# Nanobody substitutions at the loops and strands of a Desertifilum peptidase

The surface covered by this nanobody (VHH) was a patchwork of loops and strands on peptidase S1 from Desertifilum, with exposed hydrophobic side chains among polar and charged ones. Every structure and effect described here was predicted, and no binding measurements were involved.

Target sequence: MIQQLWSKSVLAIAIATLSTTPLLAQTANFEGLSLATGFRRASASGNTGGSVSLSTIANTDRYNNFCIGYGGTNPDHIIELQNNFPSLRFRVNTPNEATLVIQGPDGMRCVTSTTMNPNTVLEDTNWPSGSYRVWVGSKDAGDRFRYNLVVQER

Starting nanobody sequence: QVQLVETGGGLVQAGGSLRLSCVASGGTSSIQLTGWFRQAPGKERDFVAGIDIRRGNTYYQDSVKGRFTISRDNAKNTVYLQMNSLKPEDTAVYYCKAELATRDVTYLQELVWGRGTLVTVSS

Predicted complex (target, then binder):
Amino acid sequence: MIQQLWSKSVLAIAIATLSTTPLLAQTANFEGLSLATGFRRASASGNTGGSVSLSTIANTDRYNNFCIGYGGTNPDHIIELQNNFPSLRFRVNTPNEATLVIQGPDGMRCVTSTTMNPNTVLEDTNWPSGSYRVWVGSKDAGDRFRYNLVVQER
Amino acid sequence: QVQLVETGGGLVQAGGSLRLSCVASGGTSSIQLTGWFRQAPGKERDFVAGIDIRRGNTYYQDSVKGRFTISRDNAKNTVYLQMNSLKPEDTAVYYCKAELATRDVTYLQELVWGRGTLVTVSS
């Protein structure tokens, strides 16, 4: 009669029901920003480098601009927008030619430096709140240089 | 004003080749990037390949890598798309697009498109 009791089974059950789900964290190479209405201006420093074509993130942006440059697989910065912003301006301060690739909730925004836009300025309207993944690229694979990414309310 | 004219489209058998040309005229010194897009019937316009006019760096959609080659001849203001190993799914109108250097920081909304050239790949 005692062998039909489940006394052995009771000791094992406390642990078998623990389930853990892995938390996939998005990492960035450099510091991020968290921006609320009224911030006016913020910046984050970084370095270019890497040989991964940024076109692997997207070939074109929401306006069919080319997404070009070279960098790493991880975003360089993650920028949290706490609010919708009517207009924002991004600028890559560096003497070097750079590219900028921004992945947000409403799709891609991409710009490259040119003779008429040497600081790789991107200004657009209608930025929904959410998480923005930012790559600052070089035009030649493996080029390493410093930059300061500046974000301004416009 | 920059203008783009595509040539070289046509009908080709699967496994065949075509070379598209995009000739730019007008203020061509302002062109920084040139590329090819395609639009199949009932679909949105899709990126194919791009080239940085000054630096020569090239960019490809994954589905065409190894089959298509973009190149330039800056003396002729011409960008080429060599299309090899063509498949029926490559059938589309192919558009040339240029991105111009500009001082306008509200995106490069001043993009230039060609009128397109039809490529038909028969099985």

Numbering ran sequentially along each chain, without an antibody numbering scheme. In the starting model, a target loop carrying Thr60, Phe66 and Ile68 met the binder's framework, CDR1 and CDR3. CDR3 also reached the target strands bearing Arg109 and Leu122 to Asp124, as well as loop residue Met116. CDR2 faced the target's charged Glu97, Lys139 and Asp140. Each candidate was made from the current lead, the best design up to that point, and compared with it.

## 1. Arg54 to Ala, Arg103 to Ser and Tyr107 to Gly

Together, these substitutions were expected to reduce affinity. In CDR2, Arg54 had formed a salt bridge with target Glu97 while lying near the like charge of Lys139; alanine made no lasting contact. In CDR3, Arg103 had rested against target Met116, which serine only grazed.

Tyr107, also in CDR3, had packed against target Tyr63, Arg109, Cys110, Leu122 and Asp124. It had hydrogen-bonded to Asp61 and the Cys110 backbone, and paired its own backbone with that of Glu123. Glycine kept none of this, although binder Thr106 took over the pairing. Lost packing was a plausible cause, but the substitutions could not be judged separately. The starting design remained the lead.

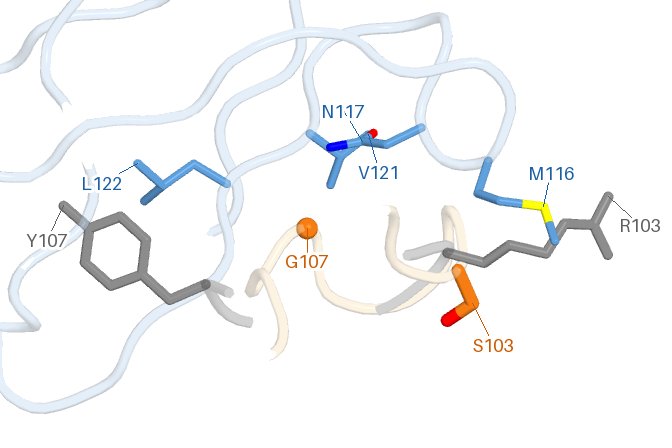
Tyr107 to Gly and Arg103 to Ser near target Met116, Asn117, Val121 and Leu122, with the old binder laid onto the new pose, old side chains in gray, new ones in orange and target residues in blue. In every panel, a dashed line is a polar contact in that particular model; the text follows the consensus of the predictions, so the two can differ.

## 2. Gln32 to Tyr and Thr34 to Met

With this CDR1 pair, the modelled interface improved greatly. Gln32 had packed against target Thr114, whereas tyrosine covered both Thr112 and Thr114. Binder Ala101 also gained contact with Thr114. Met34, like the threonine before it, hardly reached target Phe66.

A broad aromatic ring can cover threonine methyl groups, which made Tyr32 an attractive explanation, although Met34 might have contributed from within the nanobody. Both were carried forward in the new lead.

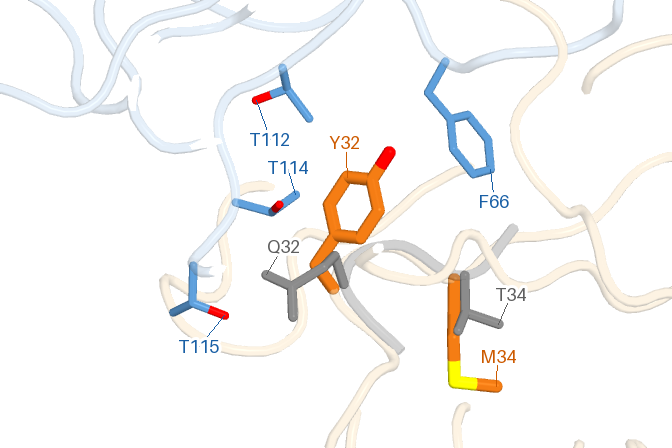
Gln32 to Tyr and Thr34 to Met, with target Phe66, Thr112, Thr114 and Thr115.

## 3. Leu108 to Arg

Predicted affinity was essentially unchanged. Leu108 in CDR3 had leaned on target Tyr63, while arginine found no steady partner. Elsewhere, binder Arg55 lay close to the like-charged target Lys139. The leucine contact therefore seemed dispensable, and the current lead was retained.

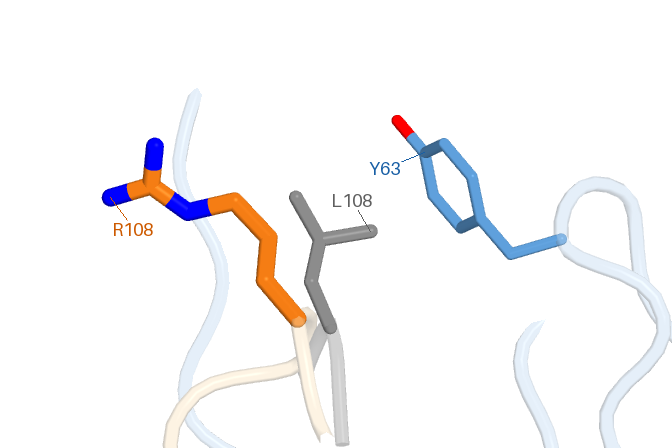
Leu108 to Arg beside target Tyr63.

## 4. Glu99 to Val and Ala101 to Pro

This candidate, altered in CDR3, was a poorer predicted binder. Glu99 had packed against target Asn65 and Phe66 and hydrogen-bonded to the Phe66 backbone. Valine, short and without a polar side chain, kept only the Phe66 packing. Proline at 101 preserved alanine's contact with target Met116 but not with Thr114, and binder Leu108 lost its packing against Tyr63.

The missing hydrogen bond could have explained the decline, though this pair alone could not establish that. Neither substitution was kept.

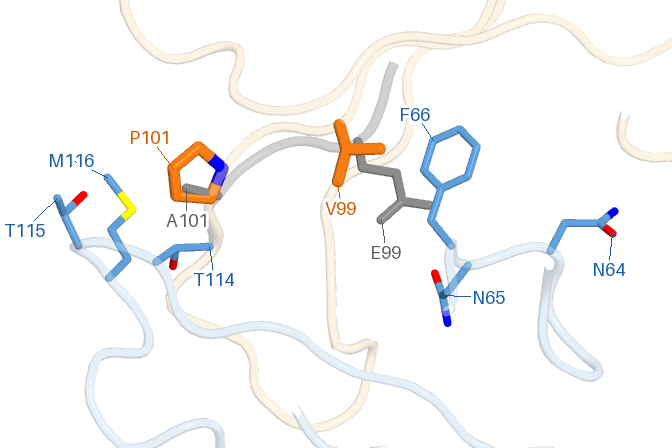
Glu99 to Val and Ala101 to Pro, with target Asn64 to Phe66 and Thr114 to Met116.

## 5. Tyr32 to Thr and Thr106 to Tyr

The modelled interface deteriorated. The smaller threonine at CDR1 position 32 held target Thr114 but no longer reached Thr112. In CDR3, Tyr106 packed against target Glu123, which threonine had only brushed.

That gain came with losses nearby. Binder Val105 gave up its backbone pairing with Glu123, and Tyr107 lost its hydrogen bond to Asp61 and its packing against Tyr63. The new ring may have displaced the loop, the reduced CDR1 coverage may have mattered, or both. The lead stayed as it was.

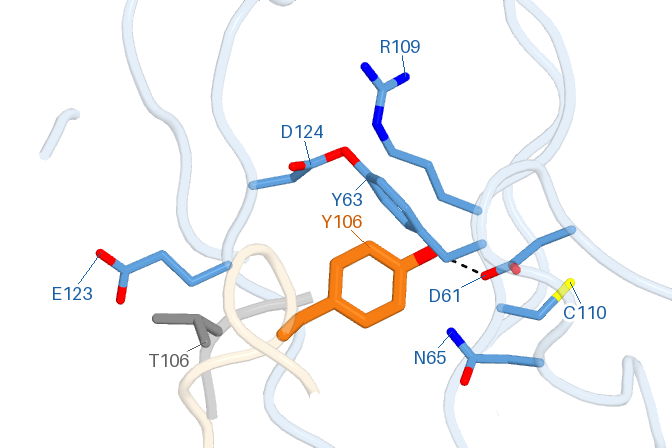
Thr106 to Tyr, with target Asp61, Tyr63, Arg109, Glu123 and Asp124.

## 6. Thr102 to Trp

Tryptophan at this CDR3 position was expected to hurt. Thr102 had lain at the fringe of target Met116 and Asn117, and the much larger indole only skimmed Met116. The contacts did not explain the decline, but they showed that extra bulk had brought no extra packing. Threonine stayed.

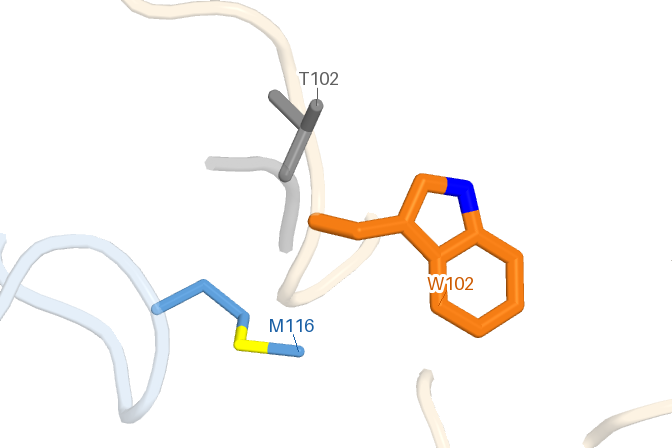
Thr102 to Trp near target Met116.

## 7. Leu108 to Glu

This substitution was expected to reduce affinity. Glutamate retained only a trace of leucine's contact with target Tyr63. Binder Tyr107 gained packing against Cys110, but Val105 lost its backbone pairing with Glu123.

Arginine had also given up the Tyr63 contact, at no evident cost, so that loss was an unlikely explanation by itself. A negative charge may have been unsuitable near a surface bearing Asp61, Glu123 and Asp124. The substitution was discarded.

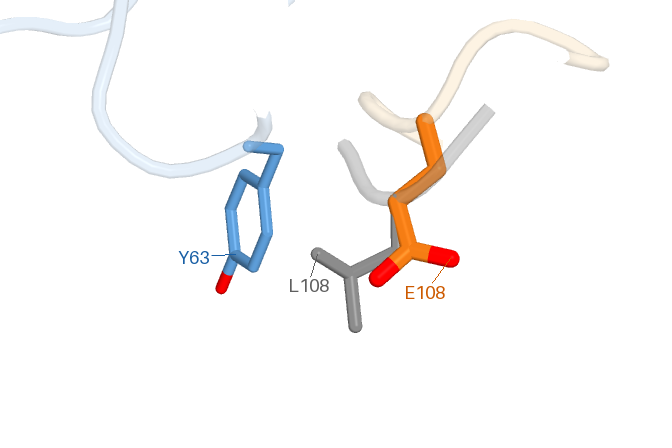
Leu108 to Glu beside target Tyr63.

## 8. Arg54 to Glu, Tyr107 to Met and Leu108 to Arg

The combination gave a better predicted binder. Glu54 in CDR2 made no steady contact, so both the salt bridge to target Glu97 and the unfavorable approach to Lys139 disappeared from this position. Binder Arg55 now sat near Lys139, and Tyr59 gained packing against target Ser55.

In CDR3, Met107 lost tyrosine's contacts with target Asp61 but kept the packing against Tyr63, Arg109, Leu122 and Asp124 and the backbone pairing with Glu123. Its backbone also hydrogen-bonded to Asn65. This time Arg108 packed against Tyr63, as leucine had. Flexible methionine may have fitted the site more comfortably than a rigid ring, but no single substitution could be credited. All three entered the new lead.

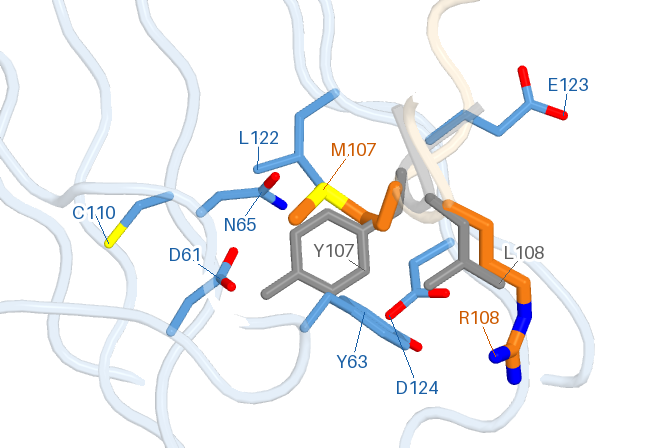
Tyr107 to Met and Leu108 to Arg, with target Asp61, Tyr63, Asn65, Leu122, Glu123 and Asp124.

## 9. Gly35 to Trp, Arg55 to Tyr and Glu99 to His

Predicted binding fell sharply, and the candidate could not be placed on the target with confidence, so its contacts were unknown. In the lead, Gly35 of CDR1 had lain just within reach of target Phe66. Arg55 of CDR2 had formed salt bridges with Glu97 and Asp140, and Glu99 of CDR3 had hydrogen-bonded to the Phe66 backbone.

Tryptophan might have crowded the space by Phe66, tyrosine could not supply a positive charge, and histidine might have been unable to reproduce the hydrogen bond. Any of these could have contributed, and none was kept.

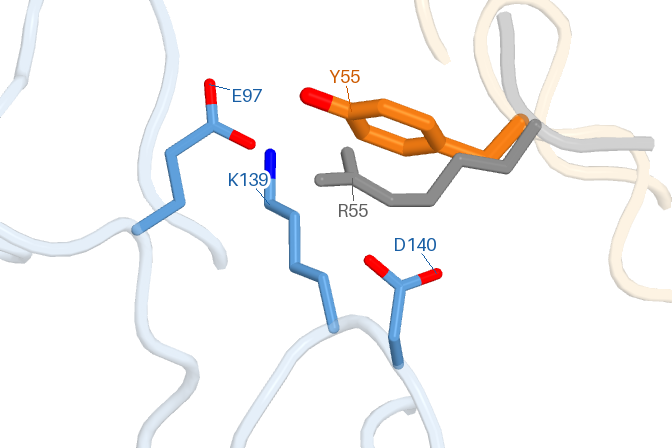
Arg55 to Tyr near target Glu97, Lys139 and Asp140, with the candidate laid onto the earlier design's pose.

## 10. Tyr32 to Glu and Met107 to Tyr

This pair was expected to reduce affinity substantially. Glu32 kept contact with target Thr114 and hydrogen-bonded to Thr115, but left Thr112 uncovered. Tyr107 retained methionine's packing partners, added Glu123, and hydrogen-bonded to Asp61, Asn65 and the Cys110 backbone. Binder Tyr59 lost contact with target Ser55.

The added hydrogen bonds thus did not signal a better design. Polar groups must shed water to meet a partner, so their net benefit can be small. The blame could not be divided between the substitutions, and the lead was unchanged.

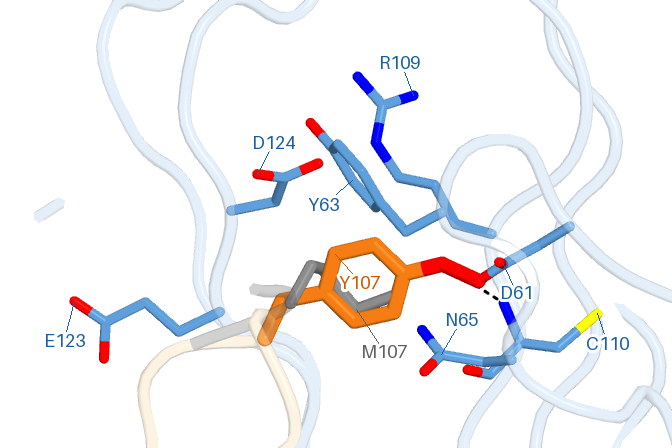
Met107 to Tyr, with target Asp61, Tyr63, Asn65, Cys110, Glu123 and Asp124.

## 11. Ala101 to Pro

On its own, proline made little difference to the modelled interface. It again kept alanine's packing against target Met116 and lost that against Thr114. This tolerance pointed to Glu99 to Val as the likelier problem in candidate 4, although the lead had changed since then. Alanine was retained.

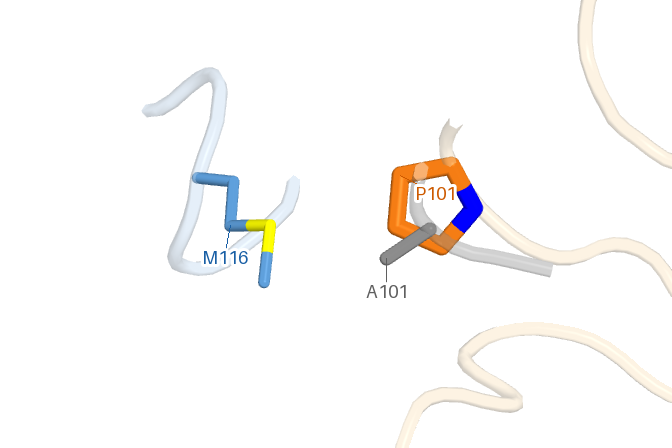
Ala101 to Pro beside target Met116, with the old binder laid onto the new pose.

## 12. Asn57 to Val

Valine at this CDR2 position was expected to enhance affinity. Asn57 had hydrogen-bonded to the backbone of target Lys139 in the starting design, but in the current lead it only grazed Lys139 and Tyr70. Valine made just a glancing contact with Tyr70, and binder Met107 lost its backbone hydrogen bond to Asn65.

The contacts offered no explanation for the gain. Possibly a β-branched residue steadied the local backbone better than an underused amide. This candidate became the lead.

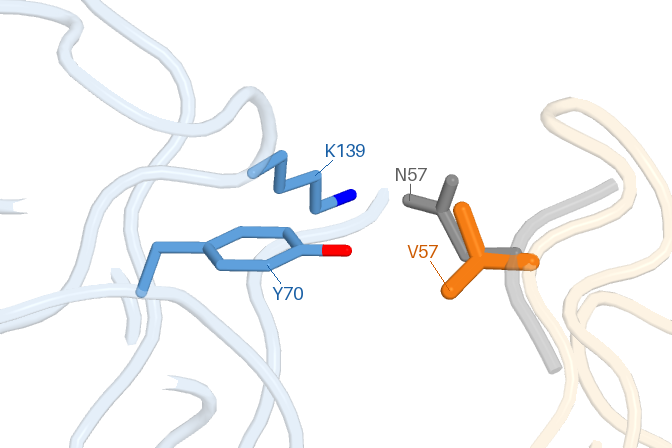
Asn57 to Val near target Tyr70 and Lys139.

## 13. Glu99 to Val and Arg103 to Pro

These CDR3 substitutions produced a poorer predicted binder. Val99 again kept the packing against target Phe66 while losing Asn65 and the hydrogen bond to the Phe66 backbone. Pro103 packed against target Met116, as arginine had.

The repeated pattern strengthened the inference that Glu99 mattered, although proline could also have strained the loop. Both substitutions were dropped.

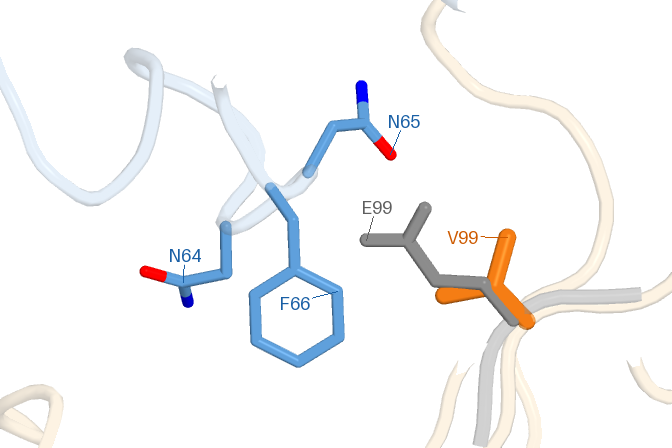
Glu99 to Val, with target Asn64, Asn65 and Phe66.

## 14. Leu33 to Asn and Met107 to Tyr

Here the modelled interface deteriorated. Leu33 in CDR1 had spanned target Phe66 and Ile68, while the polar asparagine reached only Phe66, a plausible loss on so hydrophobic a patch. Tyr107 kept methionine's contacts and added packing and a hydrogen bond with target Asp61. Either substitution could have been responsible, and the current lead held.

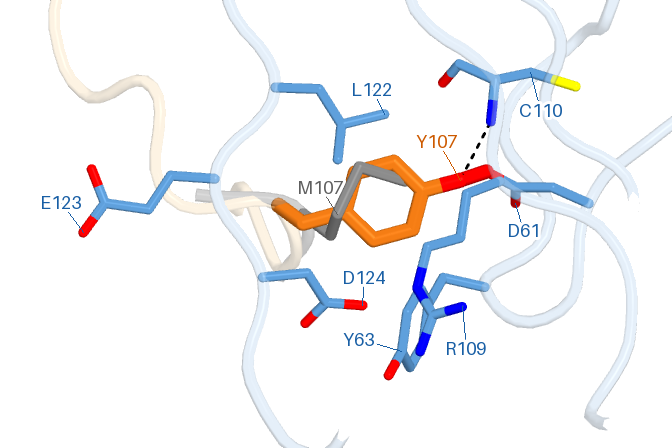
Met107 to Tyr, with target Asp61, Tyr63, Arg109, Leu122 and Asp124.

## 15. Thr106 to Ser and Met107 to Tyr

The two neighboring CDR3 substitutions were expected to hurt considerably. Serine, like threonine, scarcely contacted target Glu123. Tyr107 preserved methionine's packing and backbone pairing, added packing against target Cys110, and hydrogen-bonded to target Asp61 and the backbone of target Met108. Nothing in these contacts accounted for so large a decline. The candidate was set aside.

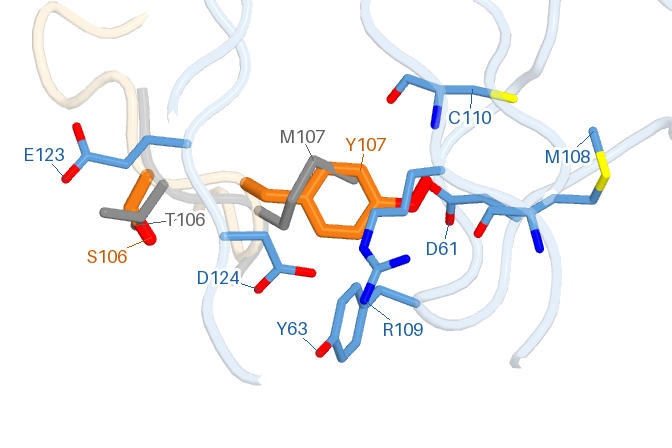
Thr106 to Ser and Met107 to Tyr, with target Asp61, Tyr63, Met108, Cys110, Glu123 and Asp124.

## 16. Thr106 to Ser

Serine alone left predicted affinity about the same, and the lead was retained. Both side chains only brushed target Glu123, so threonine's methyl group seemed to contribute little.

This candidate differed from the previous one only at position 107. The large decline there could therefore be traced to Met107 to Tyr, at least alongside Ser106. The cost of accommodating a rigid ring and its hydroxyl may have outweighed the added contacts.

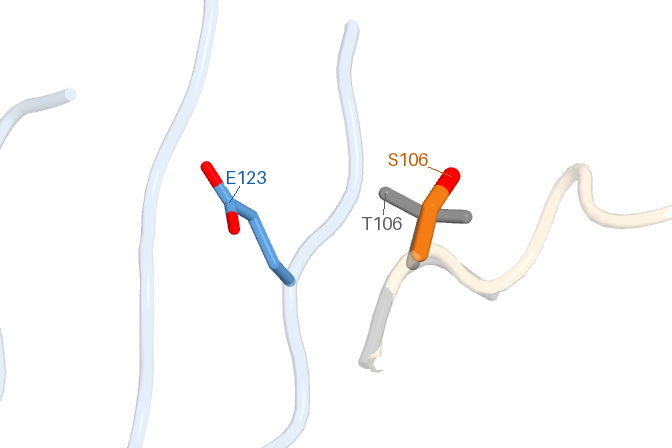
Thr106 to Ser beside target Glu123.

## The final design and what the target favored

Candidate 12 was the best design overall. It carried Gln32 to Tyr, Thr34 to Met, Arg54 to Glu, Asn57 to Val, Tyr107 to Met and Leu108 to Arg. It was a far better predicted binder than the starting nanobody, and its interface was modelled with confidence.

Final nanobody sequence: QVQLVETGGGLVQAGGSLRLSCVASGGTSSIYLMGWFRQAPGKERDFVAGIDIERGVTYYQDSVKGRFTISRDNAKNTVYLQMNSLKPEDTAVYYCKAELATRDVTMRQELVWGRGTLVTVSS

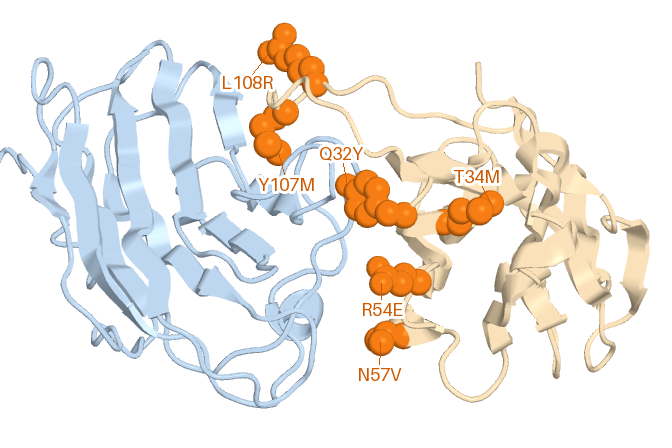
The whole final complex, with the target in pale blue, the binder in pale orange and the side chains that differ from the start as orange spheres.

The predictions favored nonpolar coverage of the target loop around Phe66 and Ile68. Binder Leu33 and Tyr59 supplied this together with framework Phe37 and Phe47, though only Leu33 was varied. Polar contacts completed the patch: binder Lys97 hydrogen-bonded to the backbone of target Asn64, and Glu99 to that of Phe66. Over target Thr112 and Thr114, the favored residue was an aromatic Tyr32, introduced together with Met34.

Along the target strands, the models favored a flexible, hydrophobic Met107 against Tyr63, Arg109, Leu122 and Asp124, with the backbones of binder Val105 and Met107 paired to Glu123. Position 106 accepted either small hydroxyl residue, 108 accepted leucine or arginine, and 101 accepted alanine or proline against target Met116. In CDR2, the best design kept a positive Arg55 for target Glu97 and Asp140, did without the salt bridge from position 54, and preferred valine to asparagine at 57.

The clearest substitutions to avoid, according to the predictions, were tryptophan at 102, glutamate at 108 and a return to tyrosine at 107, despite its additional hydrogen bonds. Replacing Tyr32, Leu33, Arg55 or Glu99, or placing a large ring at 35 or 106, also accompanied poorer predicted binding, although each was tested only in combination.